Fitting a nanobody to a LysR family regulator

This site on a LysR family transcriptional regulator from Burkholderiales poses a mixed chemical problem. Its helices expose leucines and valines among acidic and basic side chains, so a binder has to cover greasy surface while finding partners for the charges around it. All structures and binding effects here are computed, not measured, and may be mistaken.

The target sequence is: MTTAPIPWHSRRYQRHGMLPQLVAFEAVVRLGSVTRAADALYMAQPTVSGHLRKLAEALGVRLFVMRGKHLVPTDAALALLTAANEVFDALDRCEQVLATLRGGTRADARLACRPDAIGAAGAA

The starting nanobody is: EVQLQASGGGFVQPGGSLRLSCAASGYTLSLIDMGWFRQAPGKEREFVSAILASGGGTTYYADSVKGRFTISRDNSKNTVYLQMNSLRAEDTATYYCAPWFRRYYDDSGISYPYWGQGTQVTVSS

This is the structural model for those sequences.
């Protein structure tokens, strides 16, 4: 029935801080521990736990279950991980372009970005 | 409980071949970026190969195995494979399959055992 993806700004994904939630989520899957993820991300543990809880609530799925002493990702979590990686890849590609614009054309970029040539104040 | 299981290891002479399999219960591997990793005794786990769930199944290989190893996926069998040809003594290790974290490429940061025990590959004359 649904013929198109739900837009990024949709109700399910229109949560403030969705990107930090995905970052925390990926780290917990990769490291298997909220504590290790918090350390790796330079975040407090309650912040990481909060991100996971809000992400799961927004998506309407469980992302982890406990098996003994270990957090184990669910099927939904591993599917979400693939999507999170695609988001991060897109941001990485964008950063590569931005880095080139900042550095690889420095002389030309200064000329093109002079206030009288384009508007950082108005060009885009 | 254990969600990913590698199998197909064994003893083989240098120059020989082996095919490893990664099977899952409860997971649909076609939705997951998957990787092969290996760990020799006394060494850190290292990245071997990966296959994306998207992008037409793009594959990646560590330099040490390029041209000799081939990763593939059979979605009908919910299985990922690692075909290892031209095996060398330095390929001796326990091999594991696990979700691959593209941003960390060859990072061995996966520390929990939800990918099973692994399978031993021993290459010796």
């Amino acid at each position: 029935m649904t013929t198109a993806p739900i837009p990024w700004h949709s109700r399910r994904y229109q949560r403030h801080g969705m990107l930090p939630q995905l970052v925390a989520f990926e780290a917990v899957v990769r490291l298997g521990s909220v504590t290790r993820a918090a350390d790796a991300l330079y975040m407090a543990q309650p912040t990481v736990s909060g991100h996971l809880r809000k992400l799961a609530e927004a998506l309407g799925v469980r992302l982890f279950v406990m098996r003994g002493k270990h957090l184990v990702p669910t099927d939904a979590a591993l599917a979400l991980l693939t999507a999170a990686n695609e988001v991060f890849d897109a941001l990485d590609r964008c950063e590569q372009v931005l880095a080139t614009l900042r550095g690889g054309t420095r002389a030309d970029a200064r000329l093109a970005c002079r206030p009288d040539a384009i508007g950082a104040a108005g060009a885009a | 409980e254990v969600q990913l299981q590698a199998s197909g290891g064994g003893f083989v002479q240098p120059g020989g071949s082996l095919r490893l399999s990664c099977a899952a219960s409860g997971y649909t591997l076609s939705l997951i970026d998957m990787g092969w990793f290996r760990q020799a005794p006394g060494k850190e786990r290292e990245f071997v190969s990966a296959i994306l769930a998207s992008g037409g199944g793009t594959t990646y290989y560590a330099d040490s195995v390029k041209g000799r190893f081939t990763i593939s996926r059979d979605n009908s069998k919910n299985t990922v494979y690692l075909q290892m040809n031209s095996l060398r003594a330095e390929d001796t290790a326990t091999y594991y399959c696990a979700p691959w974290f593209r941003r960390y490429y060859d990072d061995s940061g996966i520390s929990y055992p939800y990918w099973g025990q692994g399978t031993q590959v021993t290459v010796s004359s």

Numbering runs sequentially along each chain, without an antibody scheme. Each step modifies the best design so far, called the reference.

The first step makes the replacements Phe101→Glu and Tyr104→Ile in CDR3, the nanobody's third binding loop, and the result is a predicted loss. Phe101 originally rests against target Val29, Arg30 and Leu81, while Tyr104 hydrogen-bonds to Arg30. The variant cannot be placed reliably, perhaps because glutamate suits this partly greasy patch poorly.

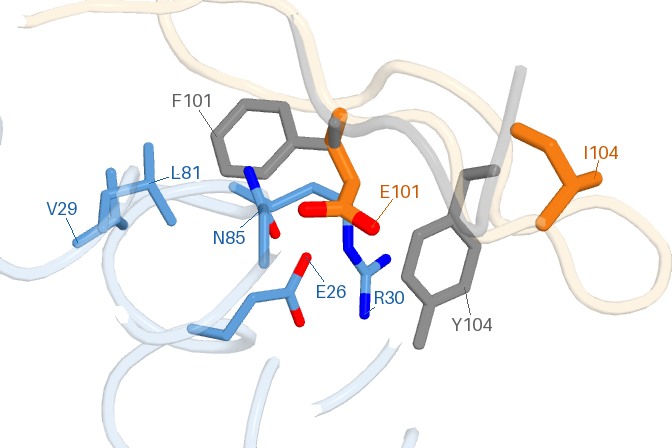
Phe101→Glu and Tyr104→Ile are overlaid on the earlier pose, with old side chains gray, new ones orange, and target residues including Val29, Arg30 and Leu81 blue. Throughout, dashed lines are the polar contacts of just the one model drawn; the description keeps to bonds found in a majority of the models.

Tyr105→Phe with Pro113→Gln, also in CDR3, gives a large predicted gain and becomes the reference. Position 105 has no stable target contact either way, but Gln113 reaches target His70. The nanobody shifts, and its Thr28 gains a hydrogen bond to target Asp75. Removing proline's backbone constraint may let the loop settle better, though the replacements are not tested separately.

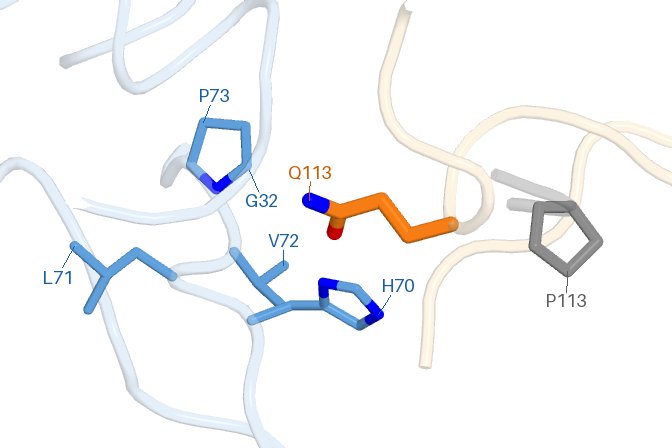
Pro113→Gln is shown by target His70 and Leu71, with the old binder overlaid on the new pose.

Tyr27→Gly in CDR1 and Ser54→Gly in CDR2 are together predicted to be damaging. Tyr27 lies against target Pro73 and Leu78, and Ser54 hydrogen-bonds to target Glu86. Lacking side chains, the glycines give up that bond and nearly all of that packing.

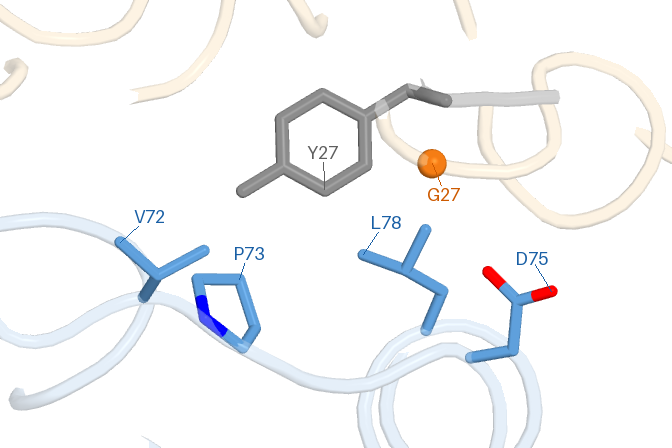
Tyr27→Gly is shown near target Pro73, Asp75 and Leu78.

Pairing Tyr27→Leu with Gly109→Glu in CDR3 yields a predicted gain, and both are carried forward. Leu27 keeps the contact with target Leu78, suggesting that an aromatic ring is unnecessary. In a shifted pose, the backbones of binder Glu109 and Ser108 gain hydrogen bonds to target Arg30 and Arg36, respectively. The new glutamate shows no salt bridge.

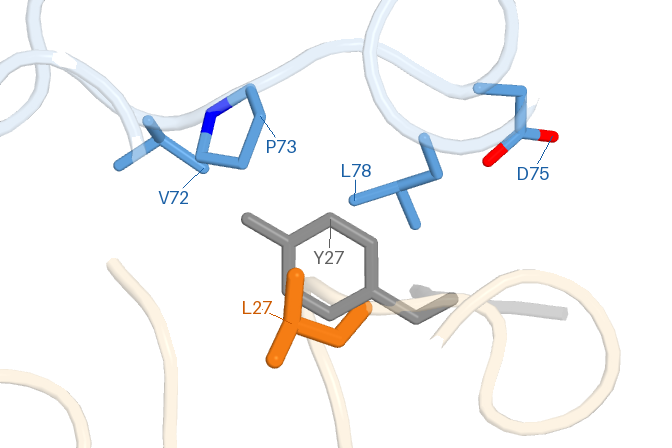
Tyr27→Leu is shown near target Val72, Pro73 and Leu78.

Ser54→Ala and Arg102→Asp bring a large predicted loss, with no dependable binding pose. Alanine lacks the hydroxyl that bonds to target Glu86, and aspartate puts a negative charge where Arg102, in CDR3, forms a salt bridge with target Asp89. Either could upset the fit to this acidic stretch.

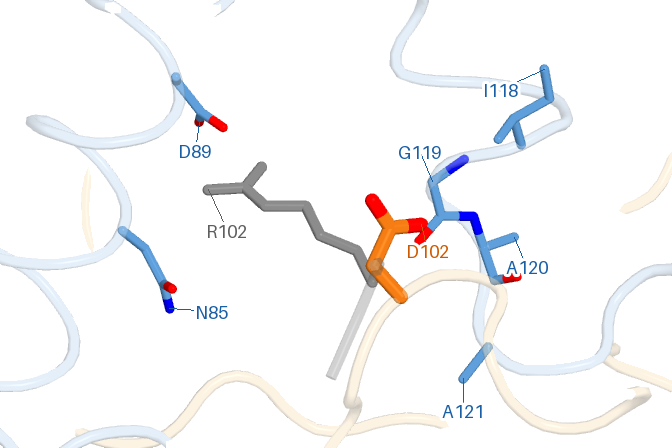
Arg102→Asp is overlaid on the earlier pose near target Asn85 and Asp89.

The next step, Thr28→Ile with Ser111→Val, is predicted to be severely damaging. In the reference, Thr28 bonds to target Asp75, while Ser111 in CDR3 touches target Leu31 and pairs backbone to backbone with Arg30. The variant's placement is uncertain, but isoleucine has no hydroxyl, and branched valine may crowd the backbone pairing.

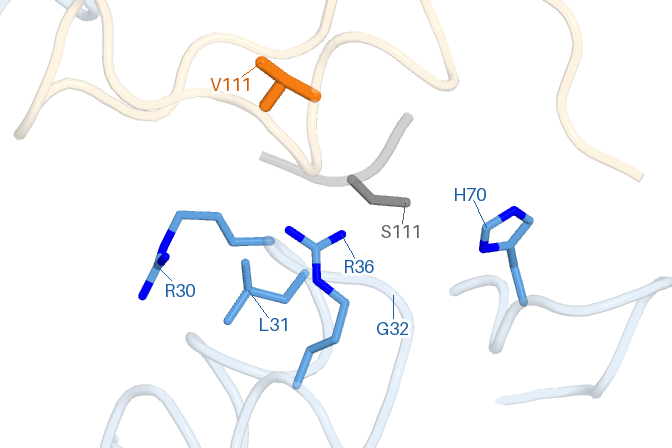
Ser111→Val is overlaid on the earlier pose near target Arg30 and Leu31.

Binder Leu31→Asn with Ser111→Lys also produces a large predicted loss and no trustworthy pose. The binder's Leu31, in CDR1, normally sits against target Asp75 and Leu78. Asparagine probably covers that surface less well, and lysine would add bulk and positive charge near target Arg30.

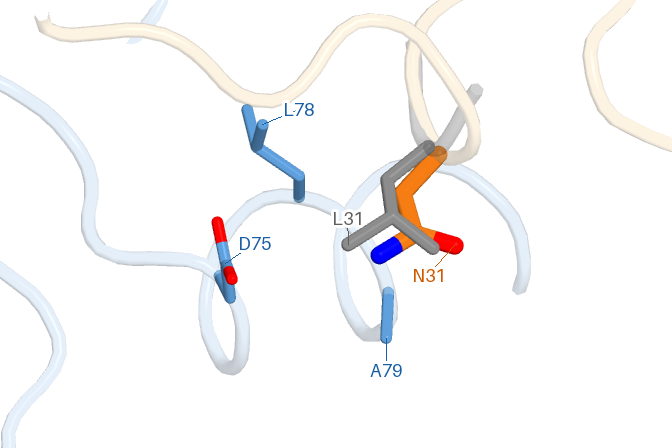
Binder Leu31→Asn is overlaid on the earlier pose near target Asp75 and Leu78.

Arg102→Lys with Ile110→Asp is predicted to be strongly damaging. Lysine preserves the salt bridge to target Asp89, and position 110 only grazes the target before and after. However, the pose moves, and binder residues 108, 109 and 111 lose their backbone hydrogen bonds to target Arg36 and Arg30. A change in loop shape may be responsible.

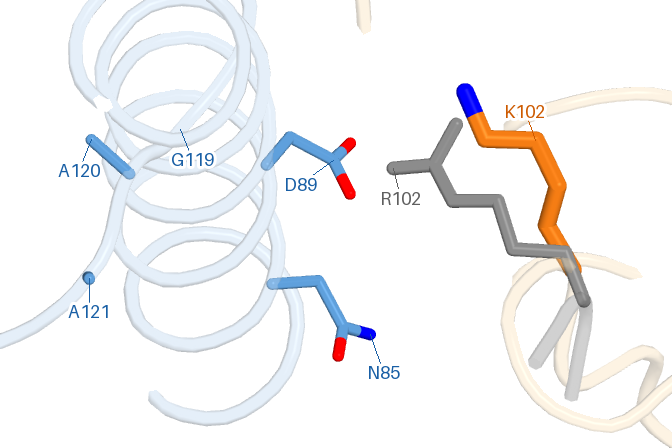
Arg102→Lys is shown near target Asn85 and Asp89.

Tyr104→Gln and Ser108→Arg are predicted to be tolerated, with essentially no change, so the reference stays. Gln104 still touches target Arg30 but lacks tyrosine's hydrogen bond, and position 108 loses its bond to target Arg36. The contacts do not explain why this costs so little.

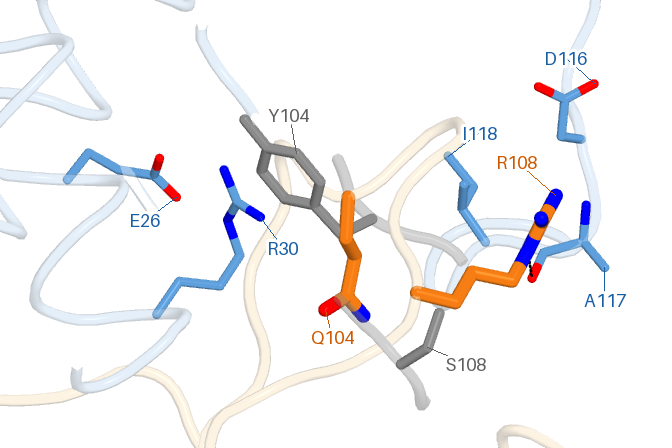
Tyr104→Gln and Ser108→Arg are shown with target Glu26, Arg30 and Ile118.

For binder Leu31→Met with Ser111→Glu, the outcome is a large predicted loss. Methionine retains the packing around target Leu78, and Glu111 even forms a salt bridge with target Arg36. Yet their backbone hydrogen bonds, to target Thr82 and Arg30 respectively, disappear along with other CDR3 contacts. A new charge pair apparently cannot make up for them.

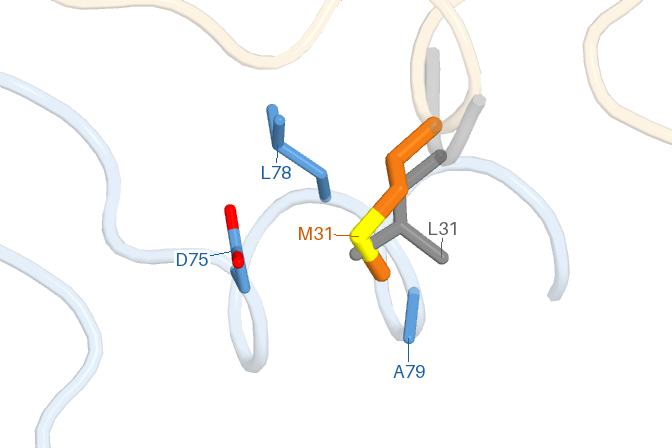
Binder Leu31→Met is shown near target Asp75, Leu78 and Ala79.

Phe105→Tyr and Gln113→Tyr lead to a predicted loss. Tyr105 touches target Ala117, and Tyr113 stays against target His70 but lacks the hydrogen bond that Gln113 now makes to the backbone of target Leu71. That missing bond may matter, although the shifted pose both gains and loses contacts elsewhere.

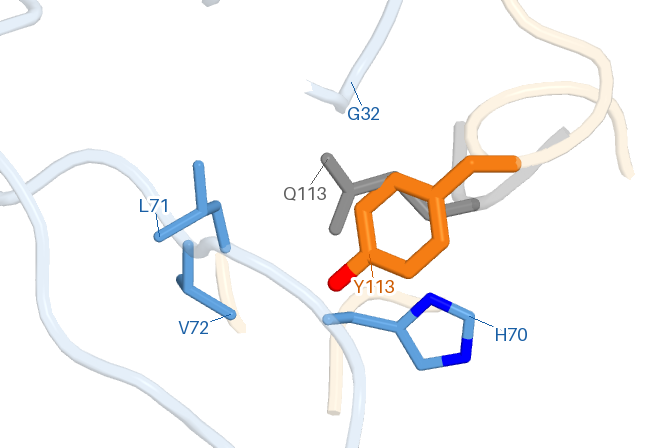
Gln113→Tyr is shown near target His70 and Leu71.

Combining Thr28→Asp with Glu109→Tyr is predicted to be highly damaging. Tyr109 keeps the backbone bond to target Arg30, whereas Asp28 trades a hydrogen bond for a negative charge beside target Asp75. Repulsion between the two acids is a plausible cause.

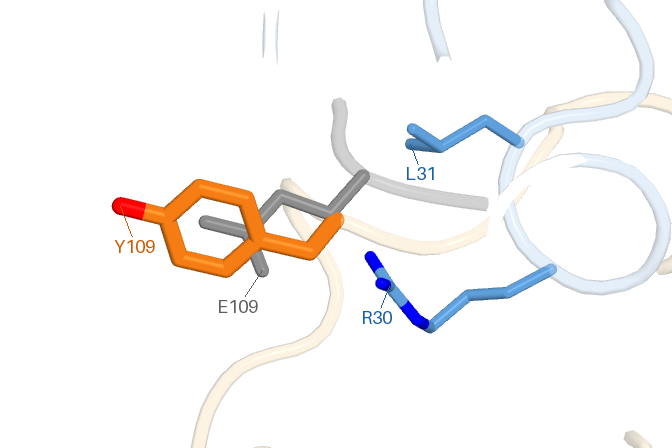
Glu109→Tyr is shown near target Arg30 and Leu31.

Arg102→Lys with Tyr112→Glu is predicted to be advantageous, and this variant becomes the reference. Lys102 maintains the bridge to target Asp89. Where Tyr112 merely brushes target Arg36, Glu112 forms salt bridges with both Arg36 and Lys69 and lies against His70. Matching this basic patch is a likely contribution, though no variant isolates it.

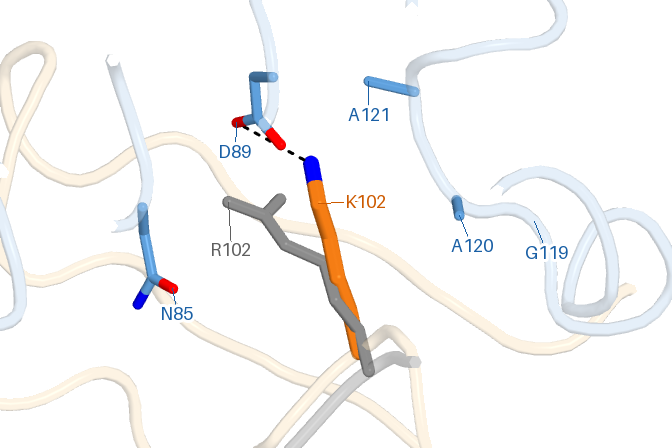
Arg102→Lys is shown with target Asn85, Asp89 and Ala121.

Ser111→Leu and Tyr114→Trp cause a large predicted loss. Trp114 still bonds to the backbone of target Val29, but its packing moves from Val29 and Arg30 to Pro73. Leu111 loses the backbone pairing with target Arg30, and neighboring Glu112 loses its bridge to target Arg36. This again suggests little room at position 111.

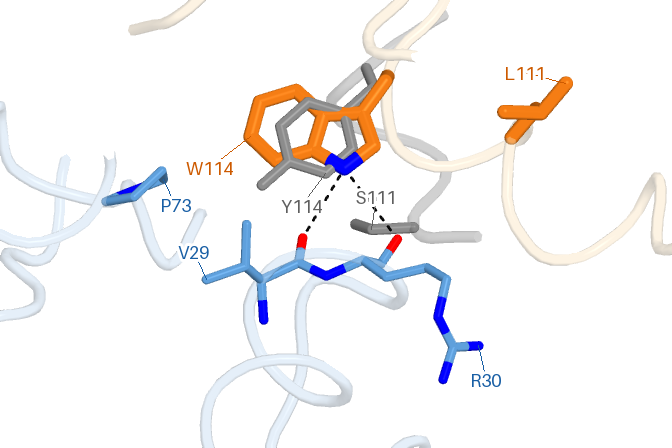
Ser111→Leu and Tyr114→Trp are shown by target Val29, Arg30 and Pro73, with the old binder overlaid on the new pose.

With Glu112→Ser and Gln113→Arg, the predicted loss is large, and no convincing pose emerges. The pair removes the acid that bridges target Arg36 and Lys69 and adds a positive charge next door, probably a poor match for that basic surface.

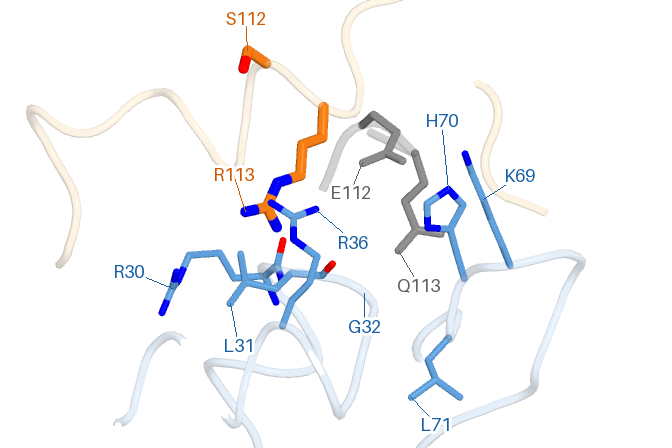
Glu112→Ser and Gln113→Arg are overlaid on the earlier pose near target Arg36, Lys69 and His70.

Leu27→Val with Gln113→Thr is predicted to be very damaging. Val27 scarcely reaches target Leu78, and Thr113 touches target His70 without bonding to Leu71. The pose shifts, and binder Glu112 parts from target Arg36. Both new side chains may simply be too short.

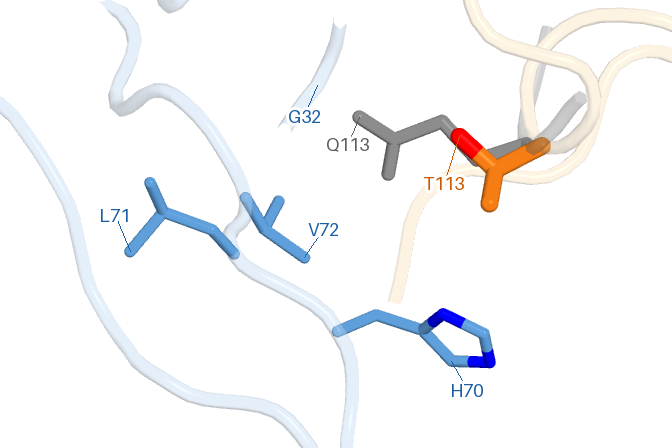
Gln113→Thr is shown near target His70 and Leu71.

The best design overall carries Tyr27→Leu, Arg102→Lys, Tyr105→Phe, Gly109→Glu, Tyr112→Glu and Pro113→Gln. It shows a large predicted gain over the start, with a confidently modelled interface.

Its sequence is: EVQLQASGGGFVQPGGSLRLSCAASGLTLSLIDMGWFRQAPGKEREFVSAILASGGGTTYYADSVKGRFTISRDNSKNTVYLQMNSLRAEDTATYYCAPWFKRYFDDSEISEQYWGQGTQVTVSS

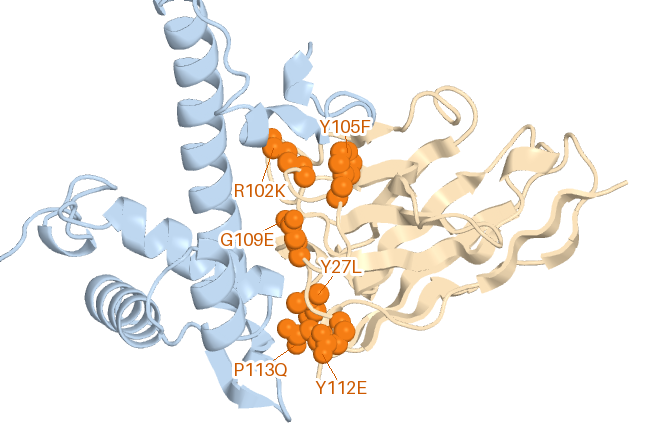
The final complex shows the target in pale blue and the binder in pale orange, with side chains that differ from the start as orange spheres.

Because the replacements come in pairs, the lessons for single positions are inferences. In CDR1, the predictions favor leucines at 27 and 31 against target Leu78, and a hydroxyl at 28 for target Asp75. Along the target's acidic stretch, they favor binder Ser54 facing Glu86 and positive side chains at 102 and 103 facing Asp89 and Asp92, although 103 is never varied.

Around target Val29 and Arg30, the favored binder keeps aromatics at 101 and 114 and a small serine at 111 that allows backbone pairing. It also offers glutamate at 112 to target Arg36 and Lys69, and glutamine at 113 to the backbone of target Leu71. The predictions argue against placing like charges together, shortening the side chains that cover Leu78, and enlarging position 111, even to gain a salt bridge.